# A minibinder against a HECT domain-containing protein

The target is a HECT domain-containing protein from Acanthomorphata.

Target sequence: MPPDVLHGVIRQKTPTAKAVKELLMFPLNMSPLQTTVARYLKRYLGEVDMCKLQLFLRFCTGSNLIEEKIEVEFIETSEFQRRPQSHTCSSILKLPLCYHNYPELRSDFNSILTSSVWVMDII

Starting minibinder sequence: VNPDPTEEELYYRKLIISMIRHLFRKYIKLLKIYKKLASSPDPKSPKNKKKIRRLKKKIIRIKKEIIELIKLLA

In silico complex, binder last:
């Protein structure tokens, strides 16, 4: 296979903010709170660099390249247990609802994505 | 040298192989989940039927993607 074809396939799977946001499958009938948190997540993905986009994909799907749609499920948590979760085999992102503002969501994702990198590097 | 692929081609081939390995591991895990659901005491419940159908569709799609990626290495 010519290298230009291989490079084209890899480029097509390399994440951009727009492409990653288009992978998100939200519930059909979202509450105002769910809509607000979804907007925070989309804002986060629009603001981060490609390294963070790749870490986000790895957290949600297990791959740092574009693979498949990511199903978004909203979960109720306490403030003390507020933490995004994922099932990489099913490509499901479980997103807490109790974010009072965008910086809280940004902080949680920055923390989770950095954590995943440490685990992968050690092993 | 003459019949050897370029360093750039080898690099892209390594990325494709890495993706195939990832998808294959995911495929095996999903097959295990499917087998557990199909053999459960209540496989006919409407909720389990939907979950099994969605899981089967995902398994088929991942298998197809693996095959397409293998073709790129040919």
């Amino acid at each position: 296979m010519p290298p230009d074809v291989l490079h084209g396939v890899i480029r097509q799977k390399t994440p951009t903010a727009k492409a990653v946001k288009e992978l998100l499958m939200f519930p059909l009938n979202m509450s105002p709170l769910q809509t607000t948190v979804a907007r925070y997540l989309k804002r986060y993905l629009g603001e981060v660099d490609m390294c963070k986009l790749q870490l986000f994909l790895r957290f949600c799907t297990g791959s740092n390249l574009i693979e498949e749609k990511i199903e978004v499920e909203f979960i109720e948590t306490s403030e003390f247990q507020r933490r995004p979760q994922s099932h990489t085999c099913s490509s499901i992102l479980k997103l807490p609802l109790c974010y009072h503002n965008y910086p809280e969501l940004r902080s949680d994702f920055n923390s989770i994505l950095t954590s995943s990198v440490w685990v992968m590097d050690i092993i | 040298v003459n019949p050897d692929p370029t360093e750039e081609e080898l690099y892209y081939r390594k990325l494709i192989i890495s993706m195939i390995r990832h998808l294959f591991r995911k495929y095996i895990k999903l097959l295990k989940i499917y087998k557990k659901l199909a053999s459960s005491p209540d496989p006919k419940s409407p909720k389990n039927k939907k979950k099994i159908r969605r899981l089967k569709k995902k398994i088929i799609r991942i298998k197809k993607e693996i095959i397409e990626l293998i073709k790129l290495l040919a």

Every structure and every change in binding described here comes from a computational model judging predicted interfaces; nothing has been measured.

## Helix 1 at the target's Thr61–Ser63 loop

The K26R/K51I variant is a keeper, predicted to bind the target better than the starting design, and it becomes the template. In helix 1, the binder's Lys26 pairs with the target's Glu67 and Glu68 and reaches the backbone of Thr61 and Thr88. Arg26 gives up those salt bridges but still hydrogen-bonds to the backbone of Thr61, and it now lies against Gly62 and Ser63. In helix 2, Lys51 touches nothing steadily, whereas Ile51 rests on the target's Ile123. A greasy side chain probably suits that isoleucine better than a charged one, though the two replacements came together and cannot be ranked.

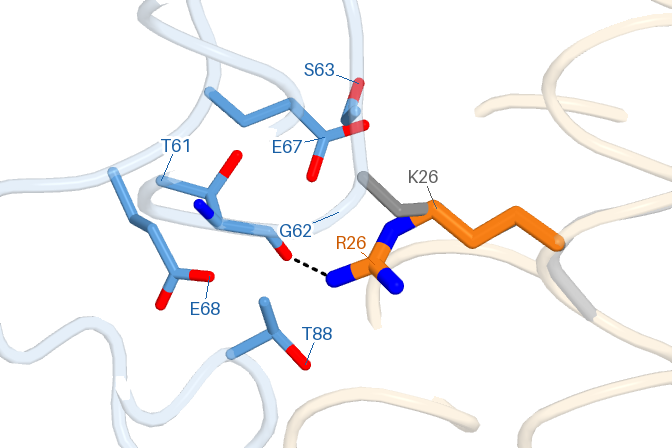
Close-up of K26R, with the old binder laid onto the new pose: old side chain gray, new one orange, and the target's Thr61, Gly62, Ser63, Glu67, Glu68 and Thr88 blue. Each close-up shows one of several predicted models, with close polar atoms joined by dashes; the text goes by what most predictions agree on, which may be fewer bonds.

## The Cys89 contact and the start of helix 1

Predicted binding with P5Y/L55H worsens, so the template stays as it was. Position 5, at the start of helix 1, has no steady target contact as proline or as tyrosine. In helix 2, the binder's Leu55 only grazes the target's Cys89, and His55 makes a fuller contact there. Even so, the neighboring Ile51 loses its hold on the target's Ile123. The more polar histidine may fit this greasy patch less well, but the gain at Cys89 offers no clear account of the result.

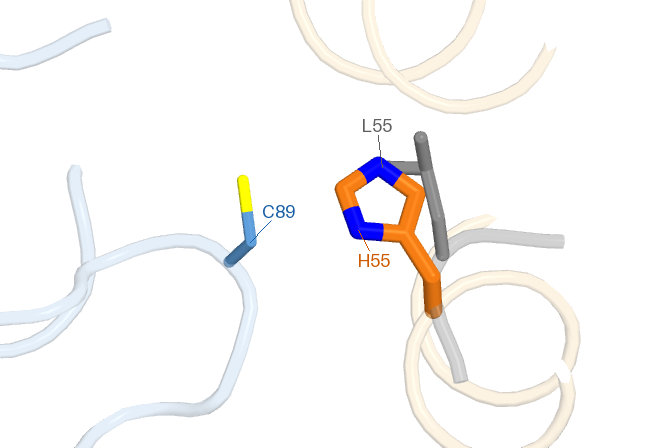
Close-up of L55H, with the target's Cys89.

E9T/L15I/K32R may render the binder more potent than the template at binding the target, according to the model, and this variant becomes the new template. All three replacements are in helix 1. Residue 9 stays at the fringe of the target's Met1, Pro3 and Leu6, residue 15 keeps its contact with Ile10, and residue 32 touches nothing steadily before or after. The one listed gain is elsewhere, where the binder's Leu72 now meets Met1. Removing a charge beside largely nonpolar residues may help at position 9, but the contacts do not settle which replacement matters.

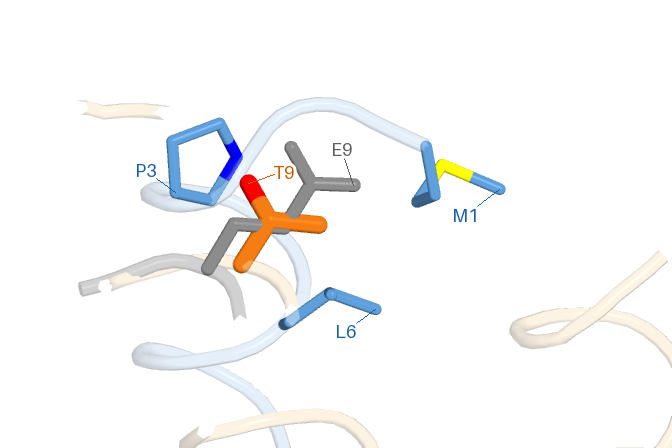
Close-up of E9T, with the target's Met1, Pro3 and Leu6.

## The middle of helix 1 and the Arg54 edge

R13F/H22F/R54H is a predicted loss for binding, and the template is retained. In helix 1, Phe13 settles on the target's Leu6, which Arg13 only skirted. The binder's His22 had hydrogen-bonded to Ser63 and Asn64 while also lying against Leu65; Phe22 keeps contact with Ser63 and Asn64 but has no side-chain group for hydrogen bonding. In helix 2, His54 rests on Ser90, where Arg54 had hovered near Glu71, Ser90 and Ile92. The lost polar contacts at position 22 are a plausible cause, not an isolated one.

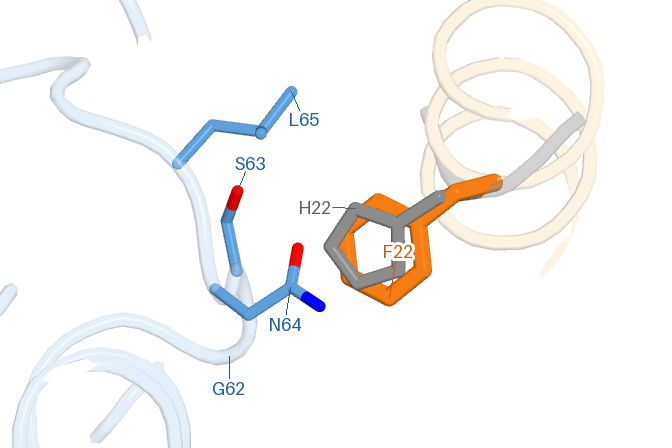
Close-up of H22F, with the target's Gly62, Ser63, Asn64 and Leu65.

R13I/M19N/R54Q on the binder: predicted binding is far down against the template, which is kept. The model finds no pose for this variant that it can trust, so the new side chains' contacts cannot be read. In the template, Met19 of helix 1 covers the target's Ile10, Lys13 and Leu65, while Arg13 and Arg54 sit more loosely at the edges. Asparagine is smaller and more polar than methionine, and probably a poor substitute in that greasy spot, though the other replacements may share the blame.

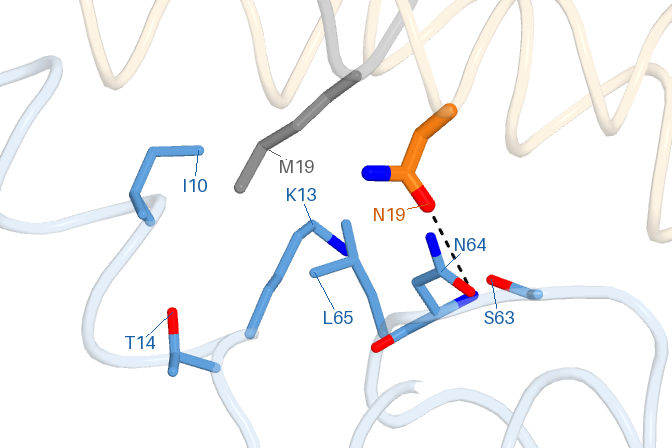
Close-up of M19N, with the target's Ile10, Lys13, Thr14, Ser63, Asn64 and Leu65.

## The Pro3 end and the Glu65–Lys13 pair

The E8L/E65Q variant shows unchanged predicted binding, and the template is not replaced. In helix 1, Glu8 lies on the target's Pro3, but Leu8 has no steady contact. In helix 2, Glu65 forms a salt bridge with the target's Lys13; the uncharged Gln65 only brushes Lys13 and Glu67. The binder's Arg61 also loses its salt bridge with Glu67, while Ile62 gains a contact with that residue. Losing the charge pair with Lys13 seems affordable here, unless the other replacement offsets its cost.

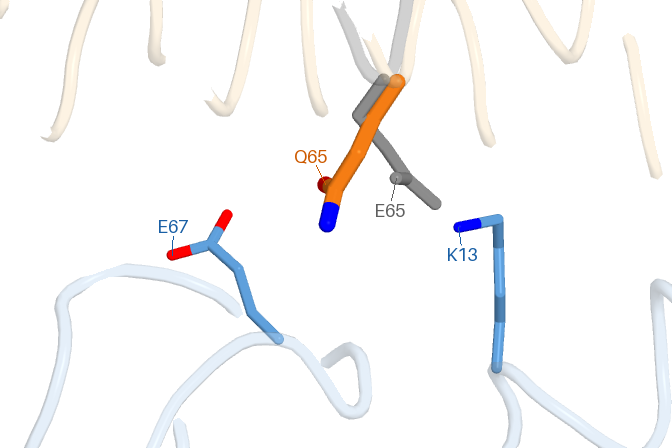
Close-up of E65Q, with the target's Lys13 and Glu67.

The E8W/Y12Q variant is a drop, predicted to bind the target far worse, and the template stands. Trp8 keeps the contact with the target's Pro3. The larger change is at position 12 in helix 1, where Tyr12 spans Pro3, Leu6, His7 and Ile10 but Gln12 holds on to Ile10 alone. Glutamine lacks an aromatic ring to cover this mostly nonpolar surface, which probably weighs heavily, although the tryptophan's share is not separated.

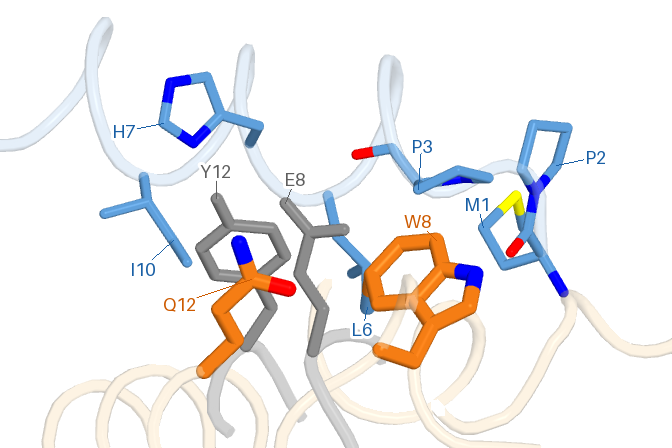
Close-up of Y12Q and E8W, with the target's Met1, Pro2, Pro3, Leu6, His7 and Ile10.

Predicted binding with Y12R/L23I/L30F worsens sharply, and the template is unchanged. Again no trustworthy pose emerges, so only the old contacts can be discussed. All three positions are in helix 1: Tyr12 covers Pro3, Leu6, His7 and Ile10 of the target, Leu23 lies on Leu65, and Leu30 barely reaches Cys89. Putting a charged arginine where the tyrosine met nonpolar residues is a likely problem, but the variant does not isolate it.

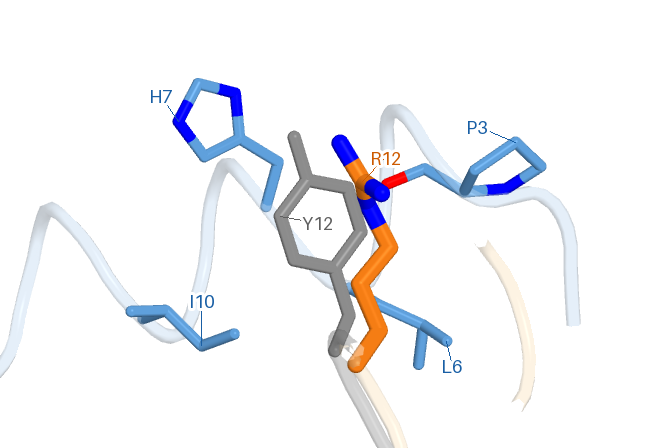
Close-up of Y12R, with the variant laid onto the earlier design's pose and the target's Pro3, Leu6, His7 and Ile10.

## Helix 1 over the target's Ile10

M19F/I33A may render the binder just as potent as the template at binding the target, by the model's estimate; the template stays. Phe19 occupies the same ground as Met19, against the target's Ile10, Lys13 and Leu65. Farther along helix 1, Ile33 touches Cys89 and Ile122, while the smaller Ala33 touches Ile123 instead. The binder's Leu30 gains Cys89, but its Lys29 comes near the target's Arg58, a like charge. Both methionine and phenylalanine appear able to serve at position 19, since each offers a large nonpolar side chain.

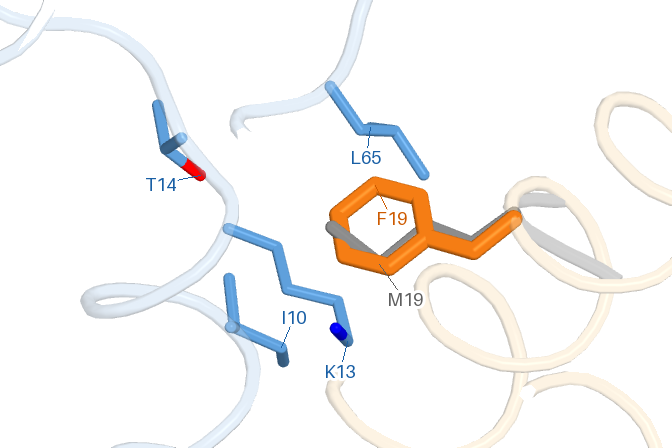
Close-up of M19F, with the target's Ile10, Lys13, Thr14 and Leu65.

I16M/R54M is a predicted loss for binding, so the template carries on. In helix 1, Met16 keeps Ile16's contacts with the target's Leu6 and Ile10. In helix 2, Met54 lies on Ser90, whereas Arg54 had been loosely placed near Glu71, Ser90 and Ile92. The binder's Arg26 gains a salt bridge with Glu67 but gives up its hydrogen bond to the backbone of Thr88. Losing a positive charge near Glu71 may count against the variant, but position 16 changed too.

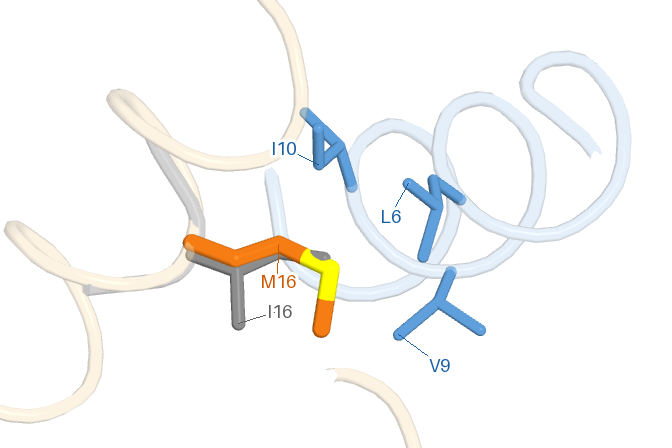
Close-up of I16M, with the target's Leu6, Val9 and Ile10.

## Arg26 and Leu23 beside the polar loop

L23Y/R26S on the binder: predicted binding is far down against the template, which is kept. Both residues are in helix 1. Tyr23 keeps the target's Leu65 and adds Asn64. Arg26, however, hydrogen-bonds to the backbone of Thr61 and Thr88 and lies on Gly62, while Ser26 merely comes near Arg58, Gly62 and Ser63. Nearby, Met19 lets go of Leu65 and His22 loses Ser63. Serine is probably too short to replace arginine's reach, though Tyr23 could also contribute.

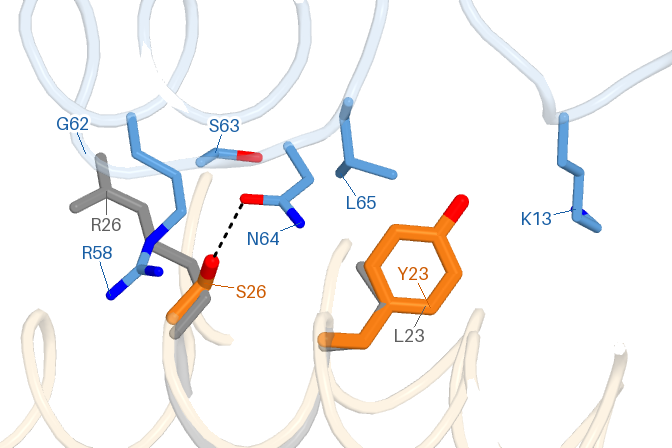
Close-up of R26S and L23Y, with the old binder laid onto the new pose and the target's Lys13, Arg58, Gly62, Ser63, Asn64 and Leu65.

## Tyr12, Phe19 and residue 65

The Y12L/E65K variant shows much poorer predicted binding, and the template remains. The model settles on no reliable pose. In the template, Tyr12 spans the target's Pro3, Leu6, His7 and Ile10, and Glu65 pairs with Lys13. Leucine is nonpolar but has no aromatic ring, while Lys65 would bring a positive charge toward another one. Like-charge repulsion with Lys13 is a reasonable suspicion, but either replacement could be responsible.

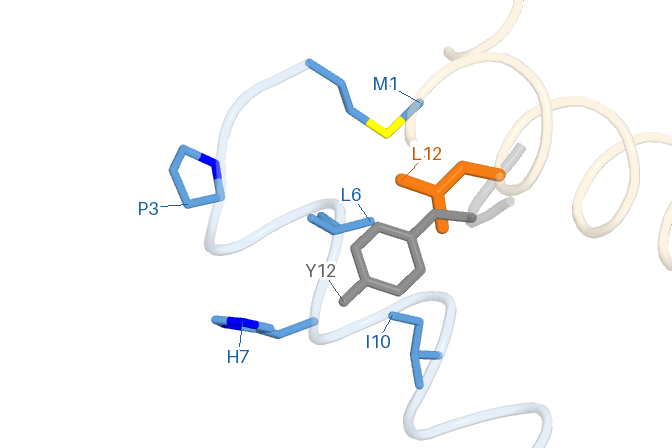
Close-up of Y12L, with the target's Met1, Pro3, Leu6, His7 and Ile10.

The M19F/E65N variant is a keeper, predicted to bind the target better, and it becomes the template. Phe19 again covers Ile10, Lys13 and Leu65 of the target. Asn65 gives up the salt bridge with Lys13 and stays only loosely near it and Glu67. Elsewhere, His22 loses its hydrogen bond to Asn64, and Arg61 its salt bridge with Glu67. The listed contacts mostly thin out, so they do not explain the gain; nor can it be assigned to one replacement.

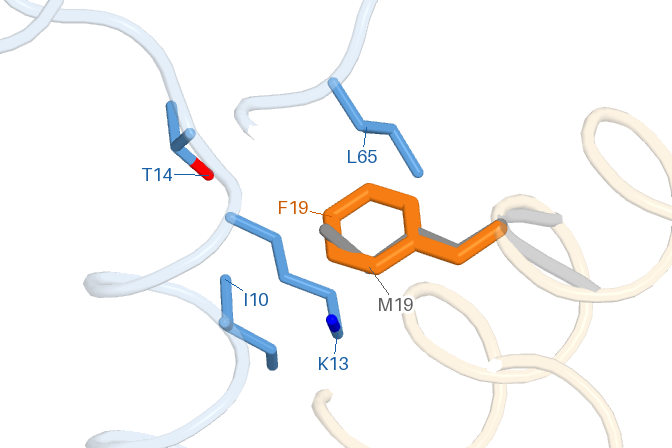
Close-up of M19F, with the target's Ile10, Lys13, Thr14 and Leu65.

## Leu69 beside Val9 and Lys13

Predicted binding with E8K/I62L/L69Y worsens sharply, leaving the template in place. In helix 1, Lys8 still touches the target's Pro3; in helix 2, Leu62 stays as loosely near Glu67 as Ile62 was. Leu69, also in helix 2, lies on Lys13, and Tyr69 adds Val9 to that contact. Yet the binder's Ile16 loses Leu6, Phe19 loses Lys13, and Arg26 loses a hydrogen bond to Thr88. The bulkier tyrosine may disturb its neighbors, but this variant alone cannot single it out.

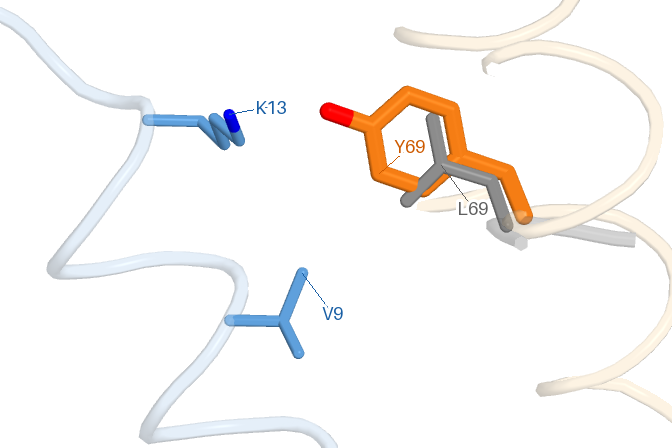
Close-up of L69Y, with the target's Val9 and Lys13.

P5Y/K50R/L69Y may render the binder far less potent than the template at binding the target, the model suggests, so the template holds. Neither residue 5 in helix 1 nor residue 50 in helix 2 has a steady target contact before or after. Tyr69 once more touches both Val9 and Lys13, while Ile16 loses Leu6 and Arg61 loses its contact with Glu68. With the other replacements away from the target, position 69 draws the most suspicion.

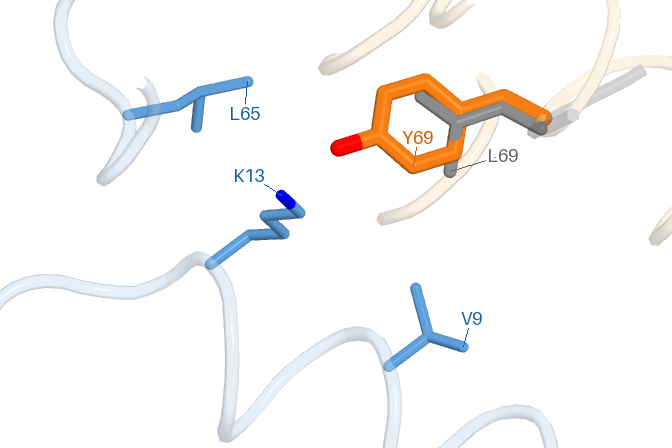
Close-up of L69Y, with the target's Val9, Lys13 and Leu65.

P5Y/L69Y is a large predicted loss for binding, and the template is kept. Lys50 is intact here, so K50R is not needed for the drop. Tyr5 still finds no steady contact, and Tyr69 again lies on the target's Val9 and Lys13. The binder's Ile16 loses Leu6, and Arg26 loses a hydrogen bond to Thr88. The added contact at Val9 evidently does not make up for whatever the tyrosine costs.

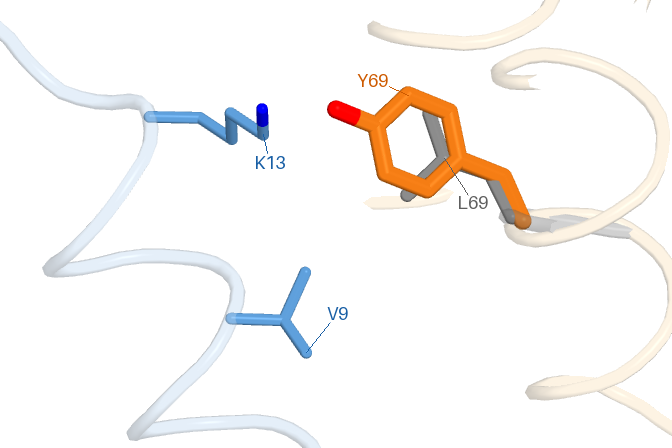
Close-up of L69Y in the variant that also carries P5Y, with the target's Val9 and Lys13.

K50R/L69Y on the binder: predicted binding is far down against the template, which stays. Now Pro5 is intact, and Arg50 touches the target no more than Lys50 did. Tyr69 makes its usual contacts with Val9 and Lys13, Leu23 gains Glu67, and Ile16 and Phe19 lose Leu6 and Lys13 respectively. L69Y is the only replacement shared with the preceding variant, which makes it the likeliest cause of both drops, although it was never tried alone.

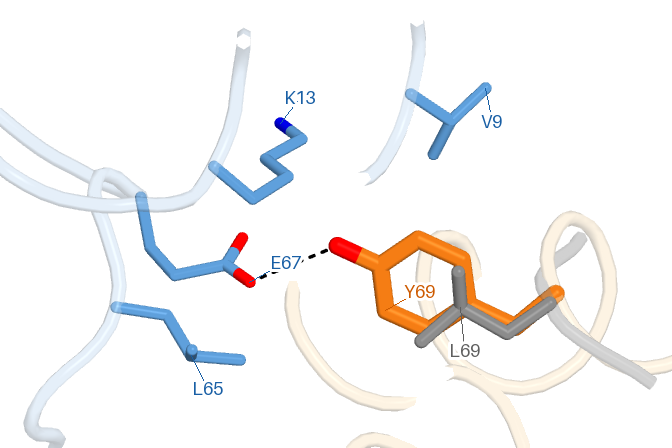
Close-up of L69Y in the variant that also carries K50R, with the target's Val9, Lys13, Leu65 and Glu67.

## Tyr12 and its surroundings

The Y12H/L55E variant shows much poorer predicted binding, and the template is unchanged. His12 still meets the target's Leu6, His7 and Ile10 but loses Pro3. In helix 2, Leu55 lies on Cys89, whereas Glu55 only grazes Ser90. The whole pose shifts, and Glu8, Ile16 and Phe19 lose contacts with Pro3, Leu6 and Ile10 respectively. A charged glutamate is probably a poor match for the place leucine held at Cys89, but its effect is mixed with that of the smaller, more polar ring at position 12.

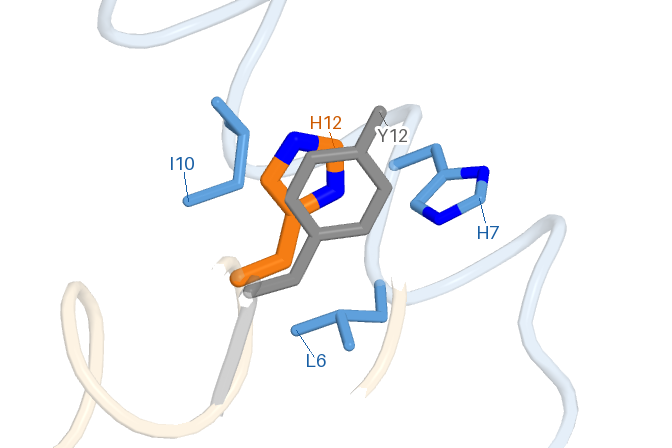
Close-up of Y12H, with the old binder laid onto the new pose and the target's Leu6, His7 and Ile10.

The E8K/Y12F/R13E variant is a drop, predicted to bind the target far worse, so the template is retained. All three positions are in helix 1, and no dependable pose is found. The template's Glu8 lies on Pro3, Tyr12 spans Pro3, Leu6, His7 and Ile10, and Arg13 sits near Leu6. Phe12 keeps the aromatic ring but lacks tyrosine's hydroxyl. Two charge reversals accompany that change, so the loss cannot be pinned on the missing hydroxyl.

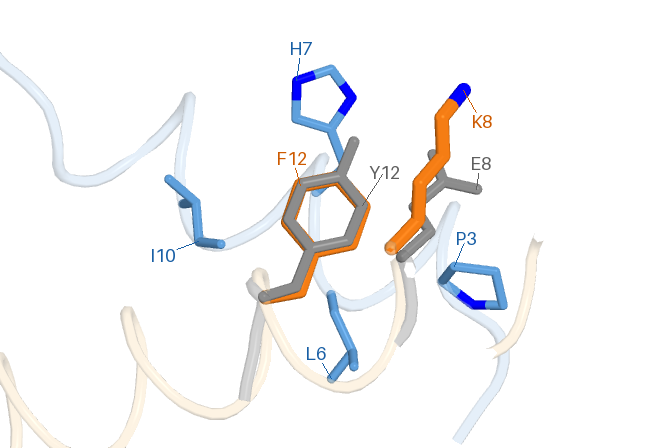
Close-up of Y12F and E8K, with the variant laid onto the earlier design's pose and the target's Pro3, Leu6, His7 and Ile10.

## What this target wants from a binder

The best design overall is the M19F/E65N variant, which also carries K26R, K51I, E9T, L15I and K32R. Its binding is predicted to be far better than the starting design's.

Final minibinder sequence: VNPDPTEETLYYRKIIISFIRHLFRRYIKLLRIYKKLASSPDPKSPKNKKIIRRLKKKIIRIKKNIIELIKLLA

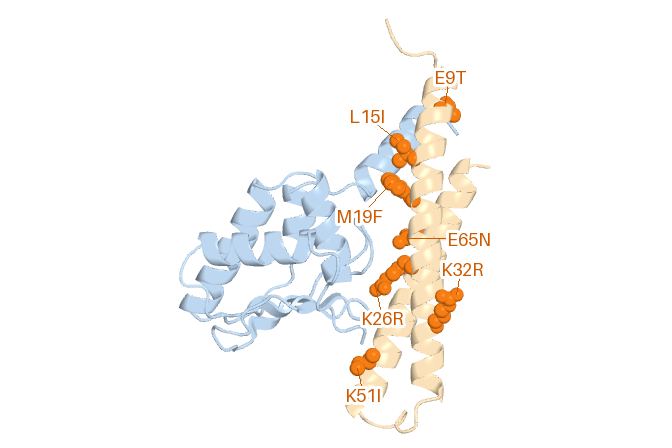
The whole final complex, with the target pale blue, the binder pale orange, and the side chains that differ from the start shown as orange spheres.

The predictions favor a nonpolar face on helix 1, laid over the target's Pro3, Leu6, Ile10 and Leu65. Tyrosine at position 12 is the safest choice: glutamine, arginine, leucine, histidine and phenylalanine all appeared in variants predicted to be far worse, though never alone. Position 19 wants a large nonpolar side chain, either methionine or phenylalanine; asparagine appeared only in a large loss. Isoleucine serves at positions 15 and 16.

Beside this face, the target's Thr61–Asn64 stretch offers polar partners. Arginine at position 26 and histidine at 22 suit it, while serine and phenylalanine, respectively, came with losses.

On helix 2, the predictions favor keeping leucine at 69, where tyrosine accompanied a large loss every time, and at 55, where histidine and glutamate both came with losses. Isoleucine at 51 gives Ile123 a nonpolar partner. Arginine at 54 is worth keeping near Glu71, since histidine, glutamine and methionine all appeared in losing variants. Lys58 and Arg61 keep salt bridges with Glu68 in the final design and were never varied.

Position 65 does not seem to need its negative charge: glutamine came with no change and asparagine with a gain, but lysine, facing Lys13, came with a large loss. Above all, an added contact is not a reliable sign of better predicted binding here, as Tyr69 shows.